Engineer: The target is ribosomal silencing factor RsfS.

Target sequence: MDNFNDSKALAIEIAKILDKKKAQDVRVLKVESLTVLTDYFVIASGTSTTQVASLADEVEYELSQRGLEPYSTEGHDTKNWVLLDYSNVIVHVFVPNSRAYYDLEHLWADGEPVDISEYLTPDSSIE

Starting minibinder sequence: MNILEASKELLELLNKRKYTEEEKERSVELMEYIIEEIPDEVDEELGSQFKIFKSTDFDSPPFGRLKYIGIGVLNMIIRRLQ

Structure prediction before any mutation:
Amino acid sequence: MDNFNDSKALAIEIAKILDKKKAQDVRVLKVESLTVLTDYFVIASGTSTTQVASLADEVEYELSQRGLEPYSTEGHDTKNWVLLDYSNVIVHVFVPNSRAYYDLEHLWADGEPVDISEYLTPDSSIE
Amino acid sequence: MNILEASKELLELLNKRKYTEEEKERSVELMEYIIEEIPDEVDEELGSQFKIFKSTDFDSPPFGRLKYIGIGVLNMIIRRLQ
């Protein structure tokens, strides 16, 4: 059994799934000190509502194969912003215009960015 | 009740995944109070983020993914007013 109580390891695993599926601008932010709801955000972009849905589905599928289901999900109707709540990690997948509009990273800027460059493919980490 | 107290109470309510009907009603009441009573200078400092907060449809409690915007805005209000 995977130990999904390791919030950082879970967040990094999700970031790797998103990167492998070609998500853009994958970021991990430690928010444990800012809210009791969760420990980490994983934030990524898909180029279209179709890719946002595909990215979210891939995360759900791969984690379900390991016995982990989300507590809840949101945004499947419009797909401009899909949220997957895994309790100790919250996944946010946006189209780029929605990511800029809501600017979640600005609101949560007191969080600690996690360096995930060693876990991503070279073309994702070259920016 | 003042803005700081209302913001802290609403923040506590939003930091949940499940809500009683009383908690949902209280959250709406606090949000309406904060929107109406916030000082103009704080409103201006929050800029577009507070516009999103004000325009957010909390029909389903404040409550889905939009609560992460709300929590962020409330933390900024609290930091500014403390």

Every structure here, and every gain, loss or lack of change, is computed rather than measured.

What does the binder replacement R65H do?

Analyst: It is predicted to be tolerated, and the starting design remains the incumbent. In binder helix 4, histidine lies against the target's E74, W81 and L83 and hydrogen-bonds to the W81 backbone, just as arginine does. These contacts apparently do not require arginine.

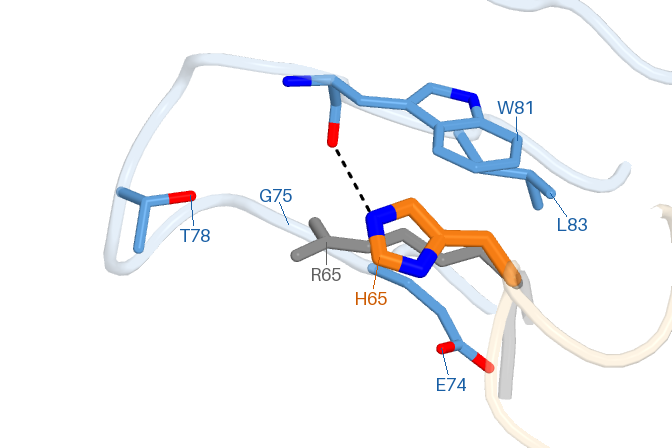
Binder replacement R65H is shown with the old side chain gray, the new one orange and target residues, including E74, W81 and L83, blue. In every panel, a dashed line is a polar contact in that particular model; the discussion ignores those that don't recur across predictions.

Engineer: What about R17K together with R65L?

Analyst: That variant comes out behind in the prediction. In a binder loop, K17 keeps the salt bridge to target D85 but loses arginine's hydrogen bonds to the L37 and S87 backbones. Binder L65 gives up target L83 and the bond to the W81 backbone. Either replacement could be responsible.

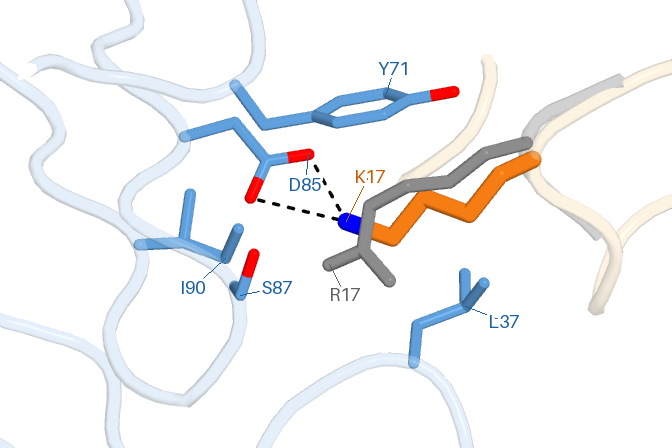
Binder R17K is shown near target L37, Y71, D85 and S87.

Engineer: And V73A with R79K, both in helix 4?

Analyst: The pair is predicted to improve binding and becomes the incumbent. Alanine largely withdraws from target L107, while lysine preserves the salt bridge to target D110. Elsewhere, binder M76 settles against target L107, binder N75 bonds to the target's L34 backbone, and binder R65 gains a salt bridge to target E74. A smaller residue at 73 may let the helix seat better, but neither replacement is tested alone.

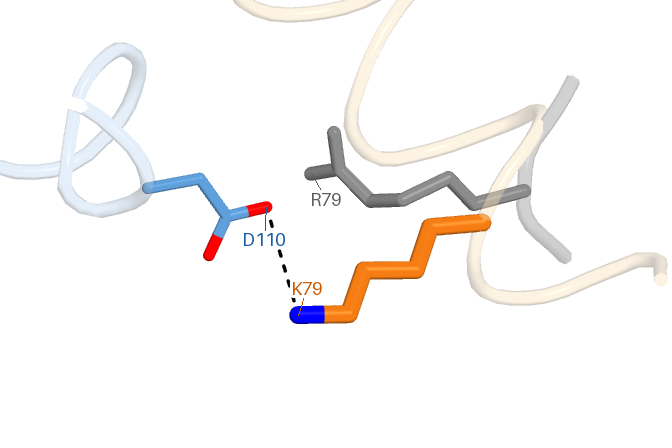
Binder R79K is shown beside target D110.

Engineer: How does M76T fare?

Analyst: Predicted affinity is about the same, so the incumbent stays. Methionine reaches from helix 4 to target H106 and L107, whereas the shorter threonine only grazes L107. A new hydrogen bond from binder Q49 to the target's Y101 backbone may offset that loss.

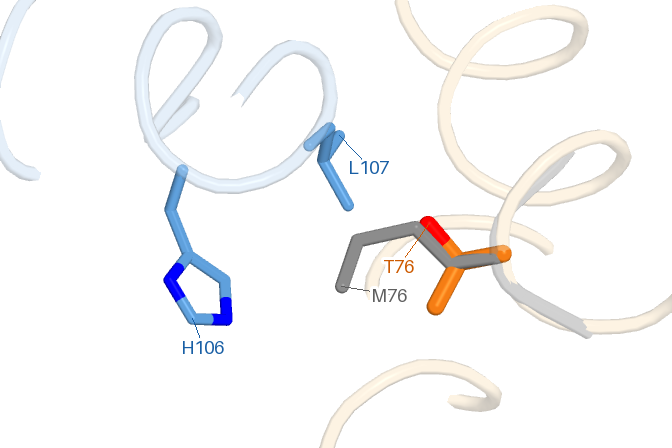
Binder M76T is shown with target H106 and L107.

Engineer: What happens with R17M?

Analyst: It comes out level in the prediction and is not kept. Methionine still rests against target L37 and Y71, but lacks the D85 salt bridge and the bonds to the target backbone. Those polar contacts seem dispensable when a long nonpolar side chain covers this surface.

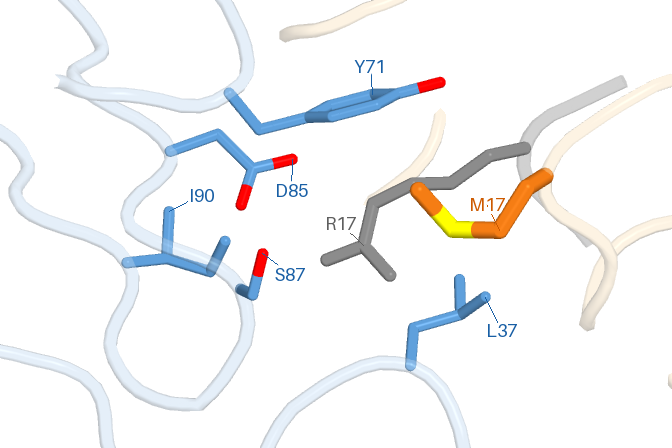
Binder R17M is shown among target L37, Y71, D85 and S87.

Engineer: Suppose E45M and R65M are combined?

Analyst: By the model, binding is about as likely as before, and the incumbent stands. In binder helix 3, M45 trades a hydrogen bond with target H106 for packing against it. Binder M65 loses the salt bridge to target E74 and the bond to the W81 backbone, yet still covers E74, W81 and L83. Spanning that patch may matter more than charge.

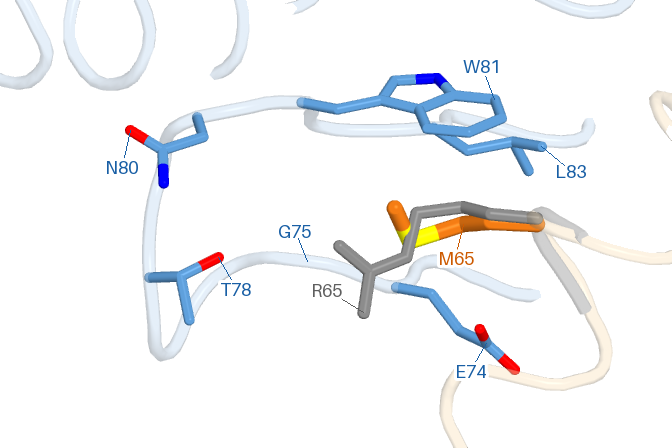
Binder R65M is shown with target E74, G75, W81 and L83.

Engineer: What does I69F do?

Analyst: It is predicted to impair binding. Isoleucine in helix 4 fits among the target's W81, Y102, L104 and L107. Phenylalanine loses W81, and binder M76 parts from target H106. The site is hydrophobic, but its shape seems to suit a branched aliphatic side chain better than a broad, rigid ring.

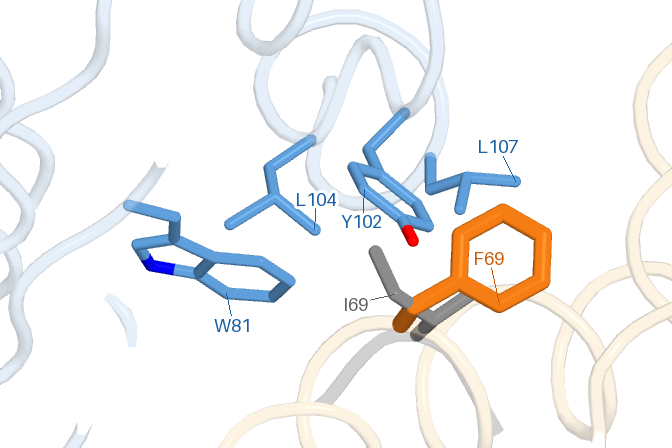
Binder I69F is shown among target W81, Y102, L104 and L107.

Engineer: How about N15G with G72V?

Analyst: That variant is far less likely to bind, by the model. Glycine at binder loop position 15 loses the hydrogen bond to target T35 and most contact with V36. In helix 4, valine presses against target L107 and W108, which G72 only skims, while binder N75 loses its bond to target L34 and binder M76 loses its packing. The added bulk may prop the helix away, although the loop replacement could also contribute.

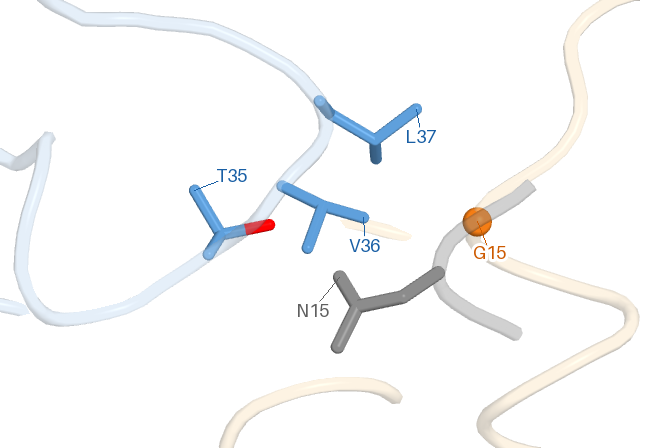
Binder N15G is shown near target T35, V36 and L37.

Engineer: And R17H plus I69W?

Analyst: Predicted affinity is much lower. Of arginine's target partners, histidine retains only L37. Tryptophan, like phenylalanine at binder position 69, loses target W81, and the bond from binder N75 to target L34 also goes. This fits the idea that rings sit poorly at 69, though the two effects cannot be separated.

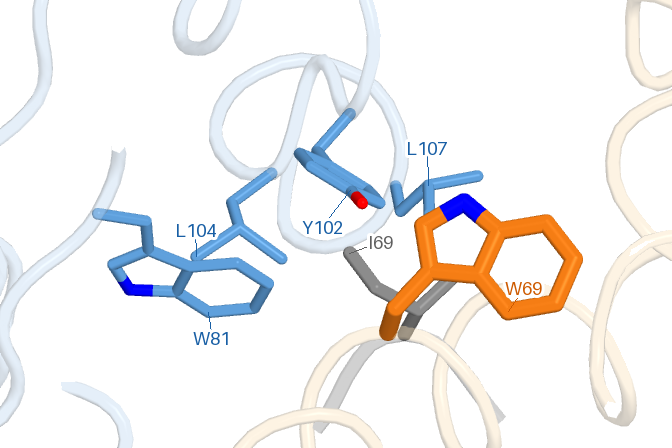
Binder I69W is shown with target W81, Y102, L104 and L107.

Engineer: What is the result for N75S?

Analyst: It is predicted to be damaging. Asparagine reaches from helix 4 to hydrogen-bond with the target's L34 backbone, whereas serine makes no lasting contact. Binder N15 also loses target V36, and binder R65 its salt bridge to target E74. Serine is polar too, but probably too short to bridge the gap.

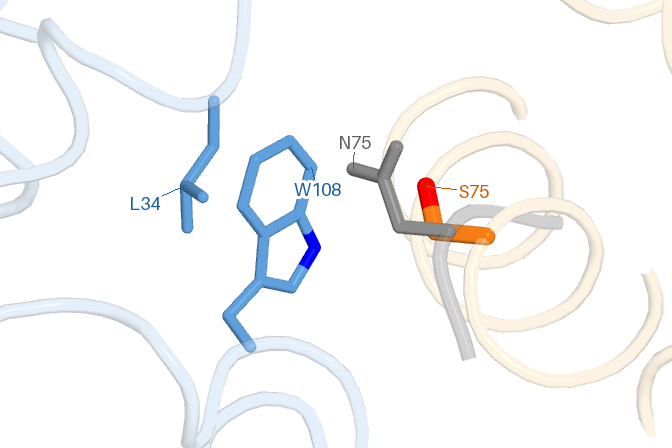
Binder N75S is shown near target L34 and W108.

Engineer: What about K79Y?

Analyst: The prediction is essentially unchanged, so lysine stays. Tyrosine gives up the salt bridge to target D110 and finds no stable partner instead, suggesting that this charge pair contributes little.

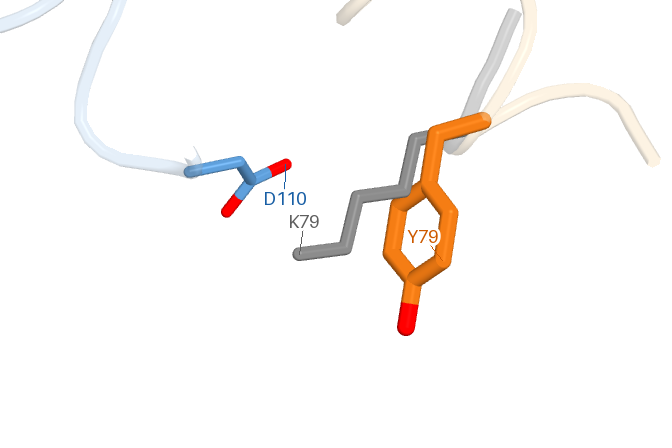
Binder K79Y is shown beside target D110.

Engineer: And K16I with K79S?

Analyst: Together they come out behind in the prediction. Binder loop position 16 only brushes target L37 with either side chain. Serine loses the salt bridge to target D110, but so does the tolerated tyrosine, so the contacts do not explain this decline.

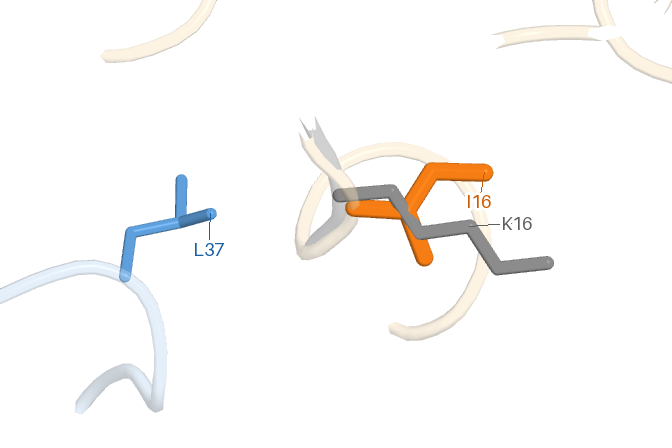
Binder K16I is shown beside target L37.

Engineer: How does R65N do alongside I69F?

Analyst: The model makes this variant less likely to bind. Binder N65 keeps target W81 and L83 but no longer reaches E74, and binder F69 loses target W81 and L104. Binder N75 also drops its hydrogen bond. Since I69F is unfavorable alone, the decline need not come from asparagine.

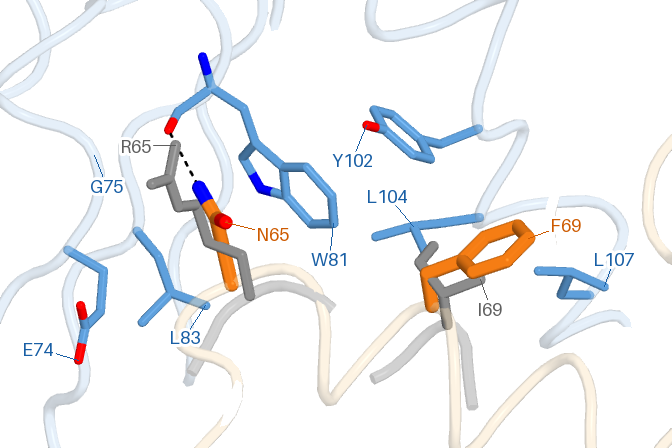
Binder R65N and I69F are shown with target E74, W81, L83, Y102, L104 and L107.

Engineer: What does E45N change?

Analyst: It is predicted to be neutral and is not carried forward. The hydrogen bond to target H106 disappears, as does binder Q49's contact with target L107. As the earlier variant containing E45M also suggests, that bond seems optional.

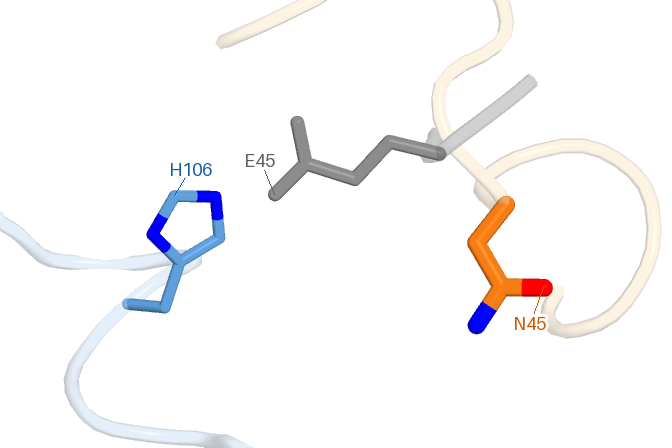
Binder E45N is shown near target H106.

Engineer: What happens with G72F and N75Y?

Analyst: The pair is predicted to impair binding severely. Phenylalanine puts a ring against target L107 and W108, and tyrosine lies against target L34 without asparagine's hydrogen bond. Binder M76 loses target H106 and L107, as in the variant with G72V. Crowding at 72 is again plausible, but the lost bond at 75 may share the blame.

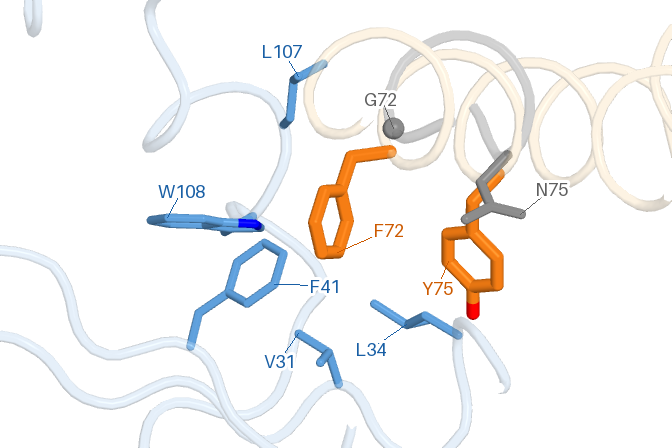
Binder G72F and N75Y are shown with target L34, F41, L107 and W108.

Engineer: How does L46Y fare?

Analyst: Predicted affinity is higher, and this variant becomes the incumbent. Leucine in helix 3 scarcely reaches target L107, while tyrosine rests firmly against it. Binder M76 also shifts from target H106 to A109. The longer aromatic side chain probably fills space beside L107, burying more of that hydrophobic target residue.

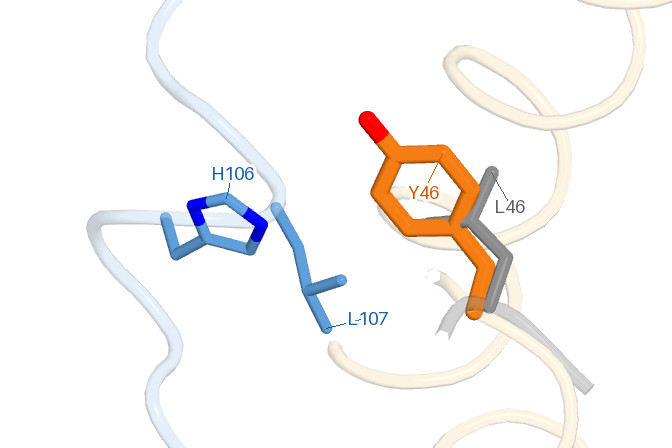
Binder L46Y is shown with target H106 and L107.

Engineer: What about P62S?

Analyst: It ties with the new incumbent in the prediction, so proline stays. Either residue in this binder loop makes only glancing contact with target E74. Binder P61 loses target E74 while binder Y68 gains packing with target W108, and these shifts may cancel.

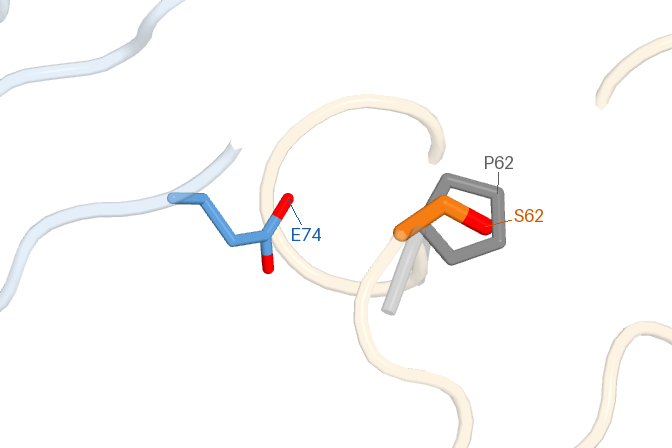
Binder P62S is shown near target E74.

Engineer: And N15Q with Q49K?

Analyst: They are predicted to be tolerated, without displacing the incumbent. Binder Q15 keeps the hydrogen bond to target T35 and adds one to the V36 backbone. In helix 3, binder K49 stays against target L107, while its hydrogen bond moves from the target's Y102 backbone to that of Y101. Both appear to do much the same work as the residues they replace.

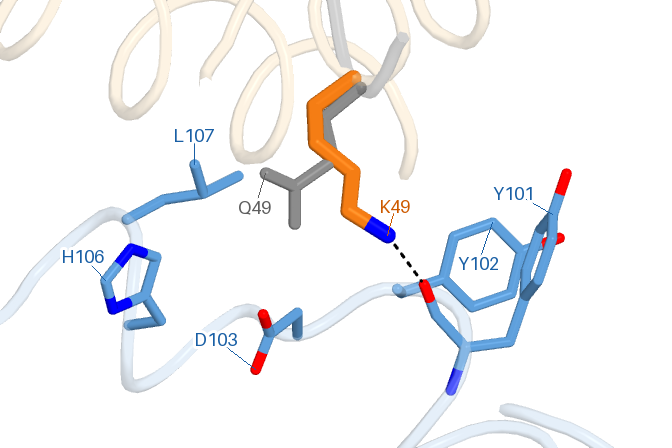
Binder Q49K is shown among target Y101, Y102 and L107.

Engineer: What does L66A do?

Analyst: It lowers predicted affinity and is not kept. Leucine in helix 4 nestles against target W81 and Y102, which alanine cannot reach. Binder F58 picks up both, but binder P61 and G64 lose target E74, binder I69 loses target L104, and binder D59 approaches the like-charged target E74. Leucine seems both to cover the aromatic patch and to keep its neighbors positioned.

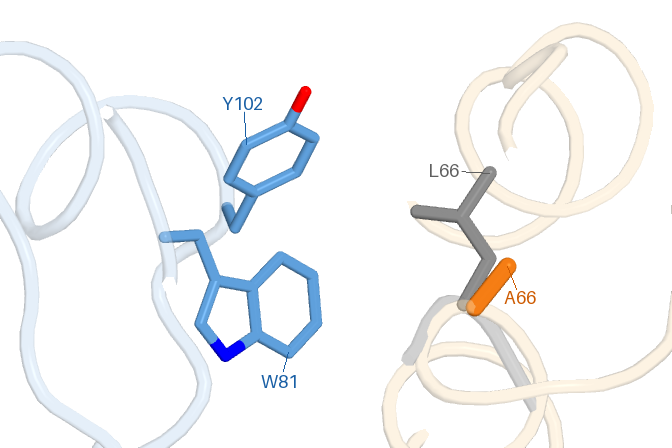
Binder L66A is shown with target W81 and Y102.

Engineer: Which design is best overall?

Analyst: The one carrying L46Y, V73A and R79K, which comes out far ahead of the start in the prediction and has a confidently modelled interface.

Final sequence: MNILEASKELLELLNKRKYTEEEKERSVELMEYIIEEIPDEVDEEYGSQFKIFKSTDFDSPPFGRLKYIGIGALNMIIKRLQ

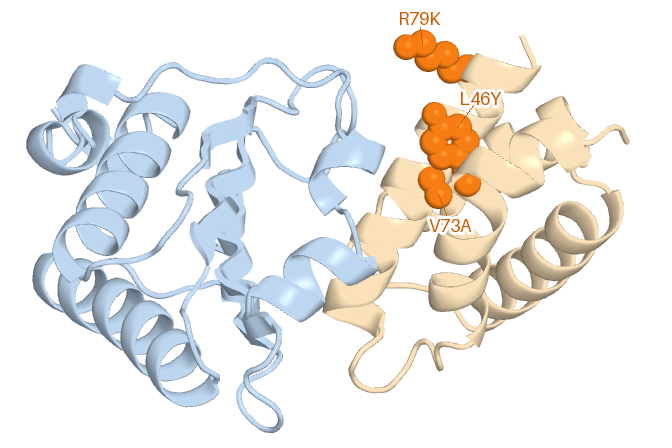
The final complex is shown with the target pale blue, the binder pale orange and the side chains at L46Y, V73A and R79K as orange spheres.

Engineer: So what does this target want from a binder?

Analyst: The predictions favor a closely fitted, largely hydrophobic face on helix 4. Binder L66 and I69 supply aliphatic side chains for target W81 and Y102. Binder Y68 meets target L37, F41, L83 and I90, and binder I71 meets target W108, though neither position is varied. Around target L107, the preferred binder arrangement is tyrosine at 46, glycine at 72 and alanine at 73, with the last two supported only by paired replacements. Asparagine at binder 75 provides the reach to bond with the target's L34 backbone.

Charge looks less important, since binder positions 17, 65 and 79 can each lose a salt bridge without a predicted penalty. The tolerated side chains at 17 keep target L37 and Y71 covered, and those at 65 span target E74, W81 and L83. In the binder, the predictions argue against aromatic rings at 69, trimming 66 to alanine, shortening 75 to serine and, probably, adding bulk at 72.